Target, a Mesorhizobium nitrite/sulfite reductase ferredoxin-like domain-containing protein: MDRHETFDRDRVQASIARFAGQVERRLAGEITEEQFRPLRRANGVSLELHSYRLRIGVPEGALDASQLRMLAHVARRYDKGYCHFTTHGFVEFHWPSLIDIPAILTDLATVRMQAVEVSDDGPSGDGSARHLDDSGAVTISLVAAGGMPGAISAGQLEAVADLAERYGSGEVRAGYGQTLILPNLAPAALTAVHAALAAIGLAKANPADTLSRSIPQPSREPFHVDEAKAA

Starting minibinder, 88 residues: MPNAEILKRERRLNKIAEALWDLFMEFYQEQRRNGNEYLDLDEFEEKFEEMKEEWLKKYPDEEEKKEVDEDMEEILKEFLAYIRRYFQ

Co-folded model of the target and the binder:
């Protein structure tokens, strides 16, 4: 059994129930956004671009196939069919409806996933960046995959879960630089795994300097953004 | 201000921001498919203007249309600042 238990189901369920009440009060206009902010941040919810974004922890970068499939379910049912693995070692849902967030947290709790408090002082990056030195590992770049950096679709999540179960131990790790790692693969399976990843757009290598690290400006010709905005 | 009016405006702003996000995601994917190494934000803003023109057709009242227009322009400014931070 897993001895690194930091998930207390009763405490998580009680926290979700309290937050559900706080969400109802906010939506009824009984508390202002200013009053709601510390309550939602304690429950993993930030407000960016007028969207309540939900942040989910991945302790030590460890995921299993059931957790990946639950992330896919949440993304399809409550968001846009994808989620994001951040540079700071957590998963984010960017466009859930506020009213749905307690249900999302309830679903995730069934697979021992929980929210991570939003902090101004820094990321909770302790769940990623642990290197796995395993010759039977395949690394998946979520930066090179052609979407926004760190994004992964529900279908891609399910396919990775399937590959982990079929060819490995059912374990997946969130790695440094917005990667997923399939550890403990049989050497004979590596060709099949690479081919399956290529078929779903996850086989590209992570370039050292990617589009995700900057939004390049146009050249200093007439379309330069700064000149257009100076007016 | 009644709380109901505040919440209604927050929902409108949320929907505008979501549409802008969807527009950006489509634009980003198109740039990548075309082999472009850089995002041309002036071109993105042109696509935003097209979306805004279509969006504003839903508002026949000229005062409300002006308010929505102003909201969309402000959200664009917030979005562009966010994108610059997100990709840095």

Binder helices 1 and 3 lay across a target site combining hydrophobic L49, W95, M148 and P149 with polar R26, H50, R53 and K80. All structures and binding effects described here were computed, and none was measured.

Each candidate was compared with the parent sequence, the best design up to that point. Substituted residues belong to the binder, and their contact partners to the target.

## Candidate 1

D to N at position 42 changed a helix 2 residue that only grazed target P222 and H224. Predicted binding was essentially unchanged, and the parent sequence stayed. N42 merely brushed R220, suggesting that this peripheral charge mattered little.

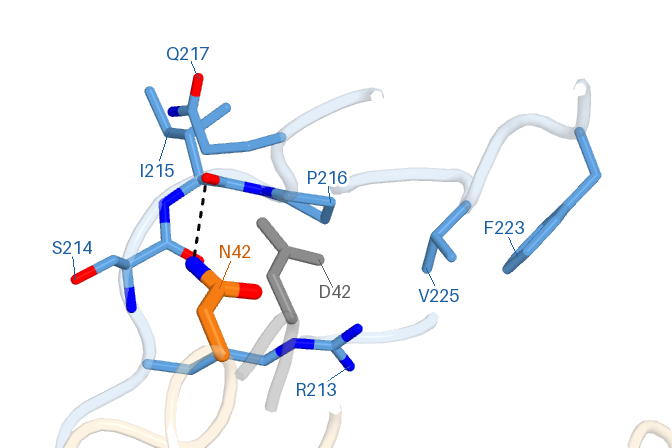
D to N at position 42 near target I215, P216 and F223, with the old side chain gray, the new one orange and target residues blue. Here and below, any dashes link polar atoms that lie close in one sampled model; the text follows the consensus of the predictions, so the two can differ.

## Candidate 2

Y to R at position 82 replaced a helix 3 ring that packed against target L49 and hydrogen-bonded to R53. The result was a predicted loss. R82 formed a salt bridge with E48 but left L49 and sat close to R53. Lost packing and repulsion between the arginines probably outweighed the new pairing.

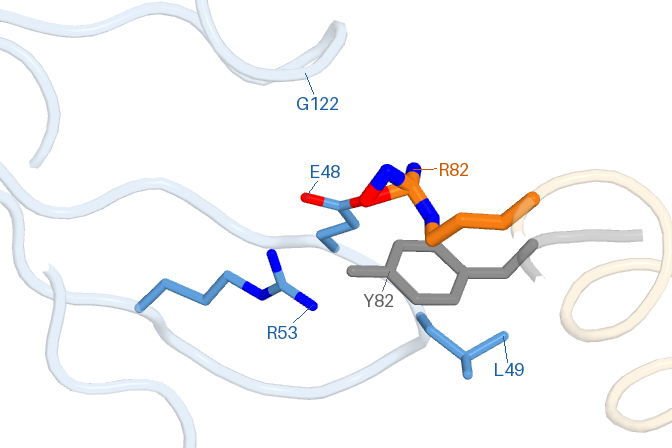
Y to R at position 82, with target E48, L49 and R53.

## Candidate 3

This candidate combined E to N at position 10, Y to T at 28, R to N at 32 and E to F at 78. Originally, E10 paired with target R26, Y28 lay against G147, M148 and L211, R32 touched L211, and E78 hydrogen-bonded to H50.

Together they gave a predicted loss. T28 hydrogen-bonded to the G147 backbone and N32 to K204, but the R26 salt bridge, the H50 bond and position 28's packing on M148 disappeared. Any of these could have contributed.

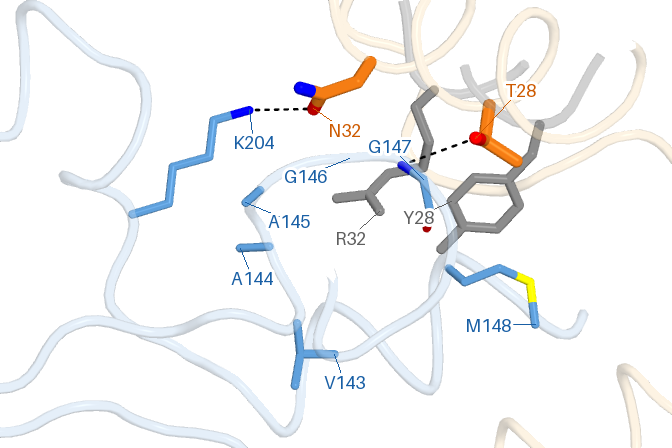
Y to T at position 28 and R to N at 32, with target G146, G147, M148 and K204.

## Candidate 4

E to S at position 18 altered a helix 1 residue that rested on target K80 and W95 and formed a salt bridge with K80. A predicted gain made this the parent sequence. S18 hydrogen-bonded to K80 and still touched W95, while binder D22, already paired with K80, now packed against it too. The smaller side chain may have let the helix settle more snugly.

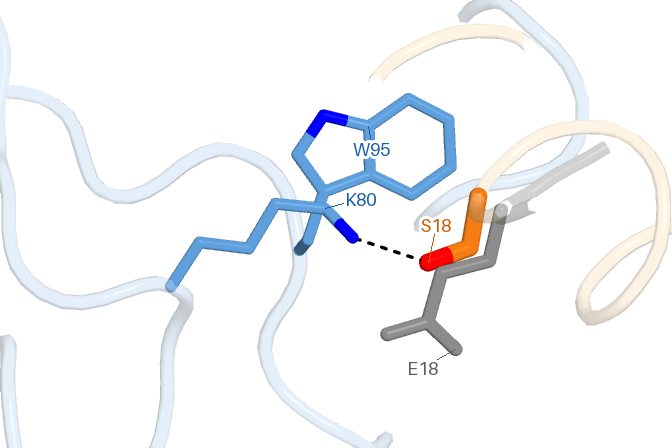
E to S at position 18, with target K80 and W95.

## Candidate 5

The substitutions were D to T at position 22, M to F at 25, L to Y at 76 and E to A at 78. D22 had paired with target K80, M25 had contacted target Y82 and M148, and E78 had bonded to H50. L76 had no stable partner.

The predicted loss was large. F25 touched more of the target, including H84 and W95, but K80 lost its bonds to binder positions 18 and 22, and H50 lost its bond to position 78. Extra packing apparently could not replace these polar links.

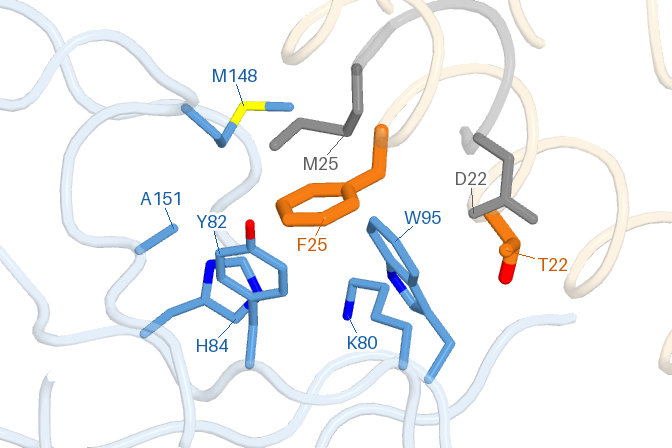
M to F at position 25 and D to T at 22, with target K80, Y82, W95 and M148.

## Candidate 6

Here M to V at position 25 came with M to F at 51, K to R at 58 and F to Y at 87. M25 had packed against target Y82 and M148, and F87 against M148, P149 and I215. Positions 51 and 58, in helix 2, had no lasting target contact.

The set produced a predicted gain and was carried forward. V25 and Y87 each kept only M148, positions 51 and 58 remained off the interface, and binder Y28 picked up P149 as the binder shifted. The contacts did not clearly explain the gain or single out a substitution.

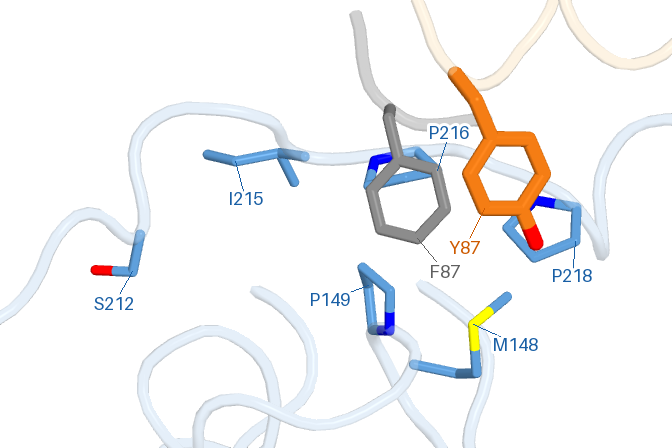
F to Y at position 87, with target M148, P149 and I215.

## Candidate 7

N to L at position 3 changed a residue at the start of helix 1 that by now hardly reached target G29. Neither gain nor loss was evident in the prediction, so the parent sequence stood. L3 packed against G29, but this edge contact seemed to add little.

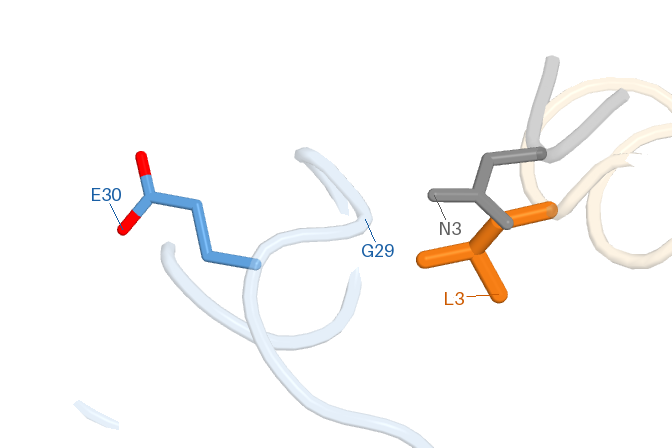
N to L at position 3, with target G29 and E30.

## Candidate 8

Y to F at position 82 removed the hydroxyl from a ring that lay against target E48 and L49 and hydrogen-bonded to R53. Predicted binding held level, and the substitution was not adopted. F82 kept both packing contacts without the bond, suggesting that the ring mattered more than its hydroxyl.

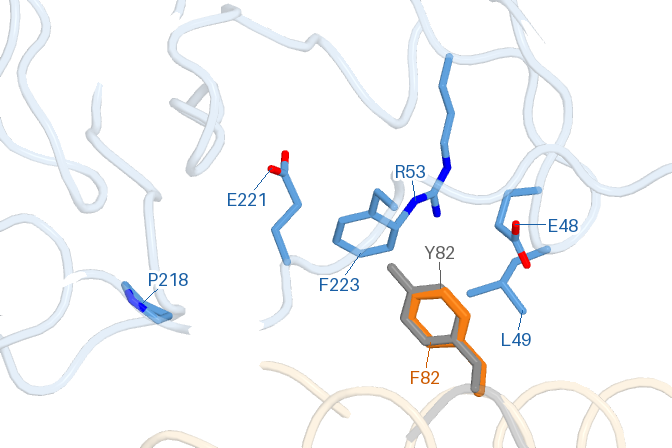
Y to F at position 82, with target E48, L49 and R53.

## Candidate 9

Helix 1 received N to Q at position 3, E to V at 10, N to H at 14 and Y to R at 28. N3 had skimmed target G29, E10 had paired with R26, N14 had bonded to the H50 backbone, and Y28 had covered M148 and P149.

A predicted loss followed. Q3 and R28 gained backbone hydrogen bonds to G29 and G147, and H14 kept its bond while reaching S51 and W95. Giving up the R26 salt bridge and the P149 contact may have cost more.

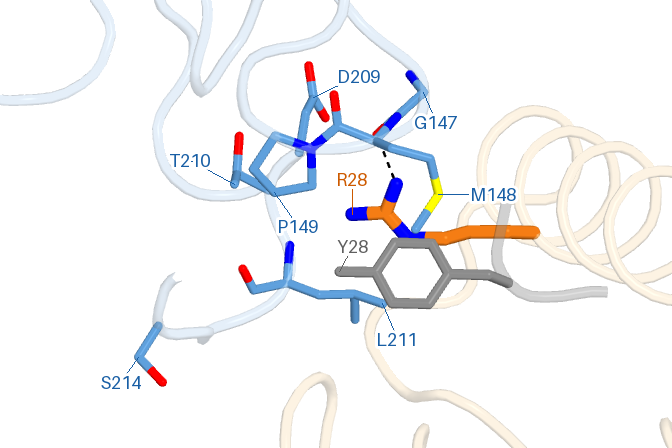
Y to R at position 28, with target G147, M148 and P149.

## Candidate 10

G to A at position 35 added a methyl group to a loop residue in faint contact with target L211. It made no appreciable predicted difference and was not kept. A35 had no consistent partner, so this position probably contributed little.

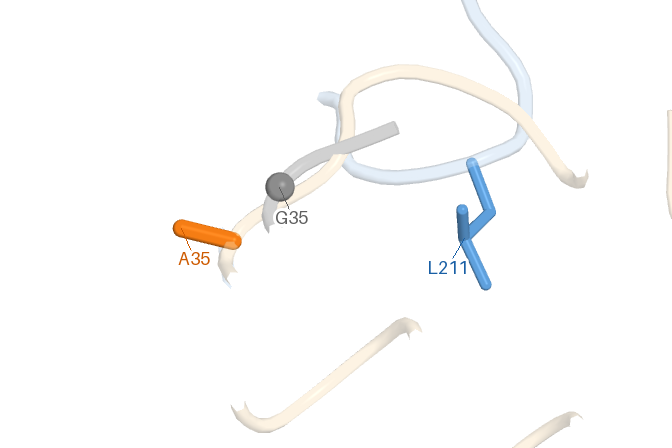
G to A at position 35, with target L211.

## Candidate 11

L to Q at position 7 was joined by R to Q at 32, F to Y at 79 and R to A at 85. F79 had packed against target L49. The others had made only glancing contacts: L7 with R26 through G29, R32 with G146, L211 and R213, and R85 with E221 and V225.

This was a predicted loss. Q7 and Y79 bonded to the backbones of R26 and L49, but binder W21, F24 and Y28 lost packing on target L49, M148 and P149, respectively. The shifted binder probably fitted the hydrophobic surface less well.

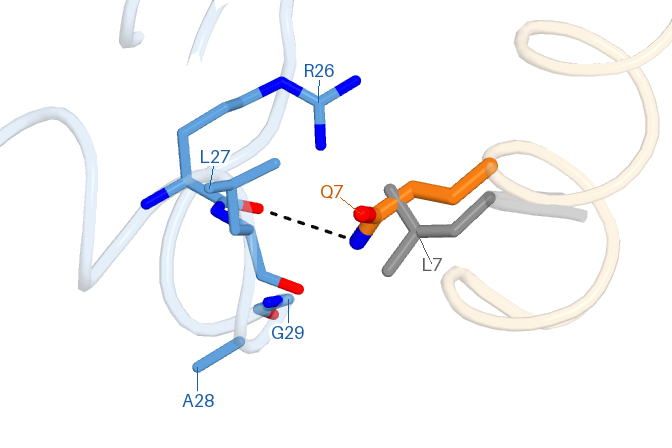
L to Q at position 7, with target R26, L27, A28 and G29.

## Candidate 12

This candidate carried L to G at position 7, N to H at 14, S to E at 18 and F to M at 79. L7 had brushed target R26 through G29, N14 had bonded to the H50 backbone, S18 had bonded to K80 and touched W95, and F79 had rested on L49.

The combination brought a predicted loss. G7 made no steady contact, while H14 and M79 kept their partners. E18 restored its K80 salt bridge, but binder W21 lost its contact with K80 and its bond to target Y82. Reversing candidate 4's substitution plausibly contributed, and glycine may have loosened the helix.

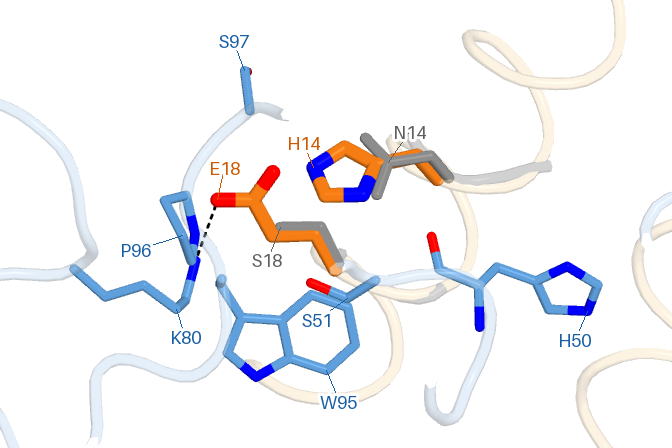
N to H at position 14 and S to E at 18, with target H50, S51, K80 and W95.

## Candidate 13

E to D at position 10 shortened the acid paired with target R26. The prediction showed no real gain or loss, leaving the parent sequence in place. D10 kept the salt bridge, so either length appeared to serve.

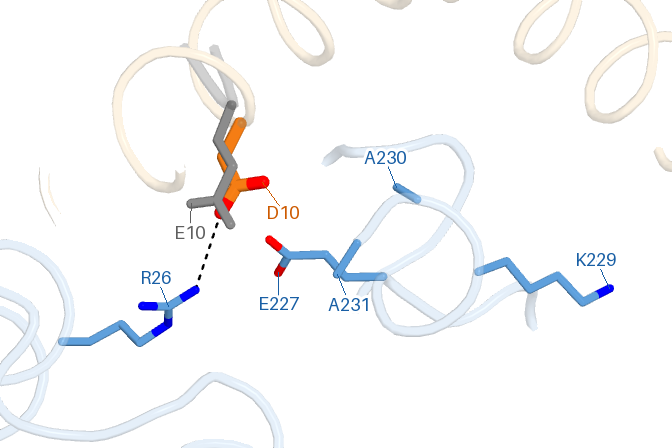
E to D at position 10, with target R26.

## Candidate 14

The changes were L to M at position 13, Y to F at 28, E to Q at 78 and Y to N at 82. L13 and E78 had packed against target H50, with E78 also hydrogen-bonding to it. Y28 had covered M148 and P149, while binder Y82 had contacted E48, L49 and R53.

A large predicted loss resulted. M13 and Q78 still engaged H50, but F28 kept only M148 and N82 only L49. Binder W21 and F79 both came off L49. Losing the ring at position 82 was a plausible cause, though it was not isolated here.

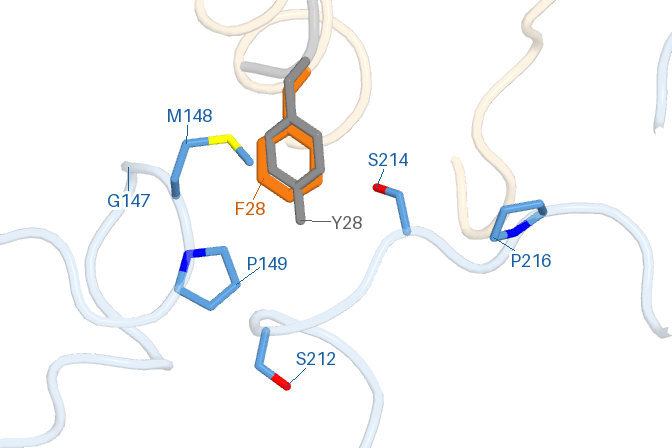
Y to F at position 28, with target G147, M148 and P149.

## Candidate 15

L to V at position 7 accompanied E to N at 10, Y to D at 28 and Y to N at 87. L7 had grazed target R26 through G29, E10 had paired with R26, and both tyrosines had packed against M148, with Y28 also reaching P149.

The outcome was a predicted loss. V7 packed on L27, but N10 lacked the salt bridge, and D28 and N87 left M148. Binder W21 and F79 also lost L49. Small polar side chains probably covered the M148 patch poorly.

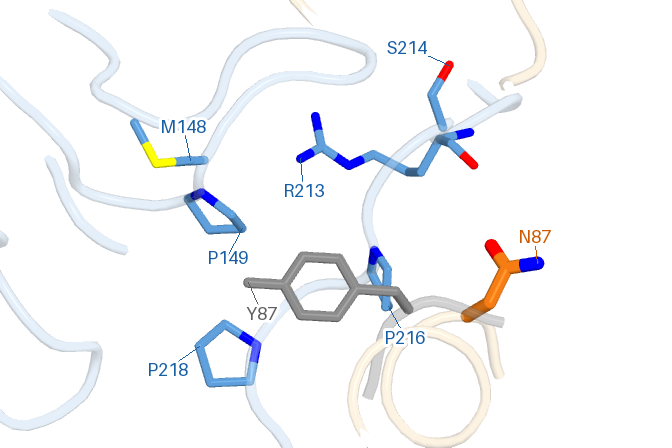
Y to N at position 87, with target M148, P149 and R213.

## Best design and target preferences

Candidate 6 was the best overall, with a confidently modelled interface and a large predicted gain over the start. It carried E to S at position 18, M to V at 25, M to F at 51, K to R at 58 and F to Y at 87.

Final sequence: MPNAEILKRERRLNKIASALWDLFVEFYQEQRRNGNEYLDLDEFEEKFEEFKEEWLKRYPDEEEKKEVDEDMEEILKEFLAYIRRYYQ

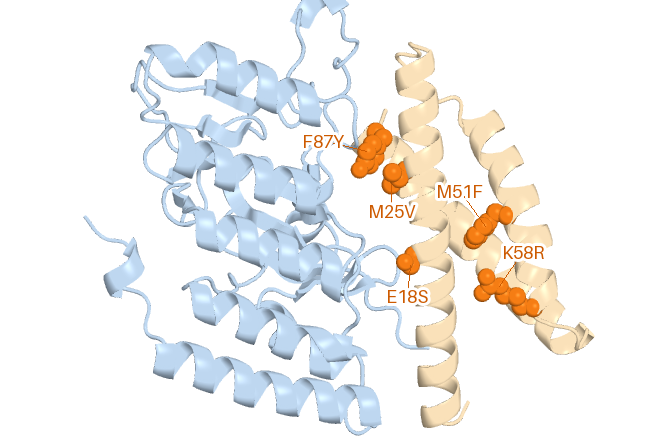
The final complex, with the target pale blue, the binder pale orange and side chains differing from the start as orange spheres.

The predictions favored broad hydrophobic coverage. Binder W21, never substituted, spanned target L49, K80, W95 and M148. Binder F24, V25, Y28 and Y87 gathered around target M148, while binder F79 and an aromatic ring at 82, either Y or F, covered target L49.

Among polar contacts, the predictions favored a small S over E at binder position 18, beside target K80. The best design also kept binder D22 paired with target K80, binder N14 and E78 bonded to target H50, and an acid at position 10 facing target R26, where D served equally well. Candidates that replaced Y28 or E78, or removed the acid at 10, all showed predicted losses, though always with other substitutions present.

The predictions argued against a positive charge at binder position 82, next to target R53, and against trading central packing for new backbone hydrogen bonds. Single substitutions at peripheral binder positions 3, 35 and 42 offered no predicted gain.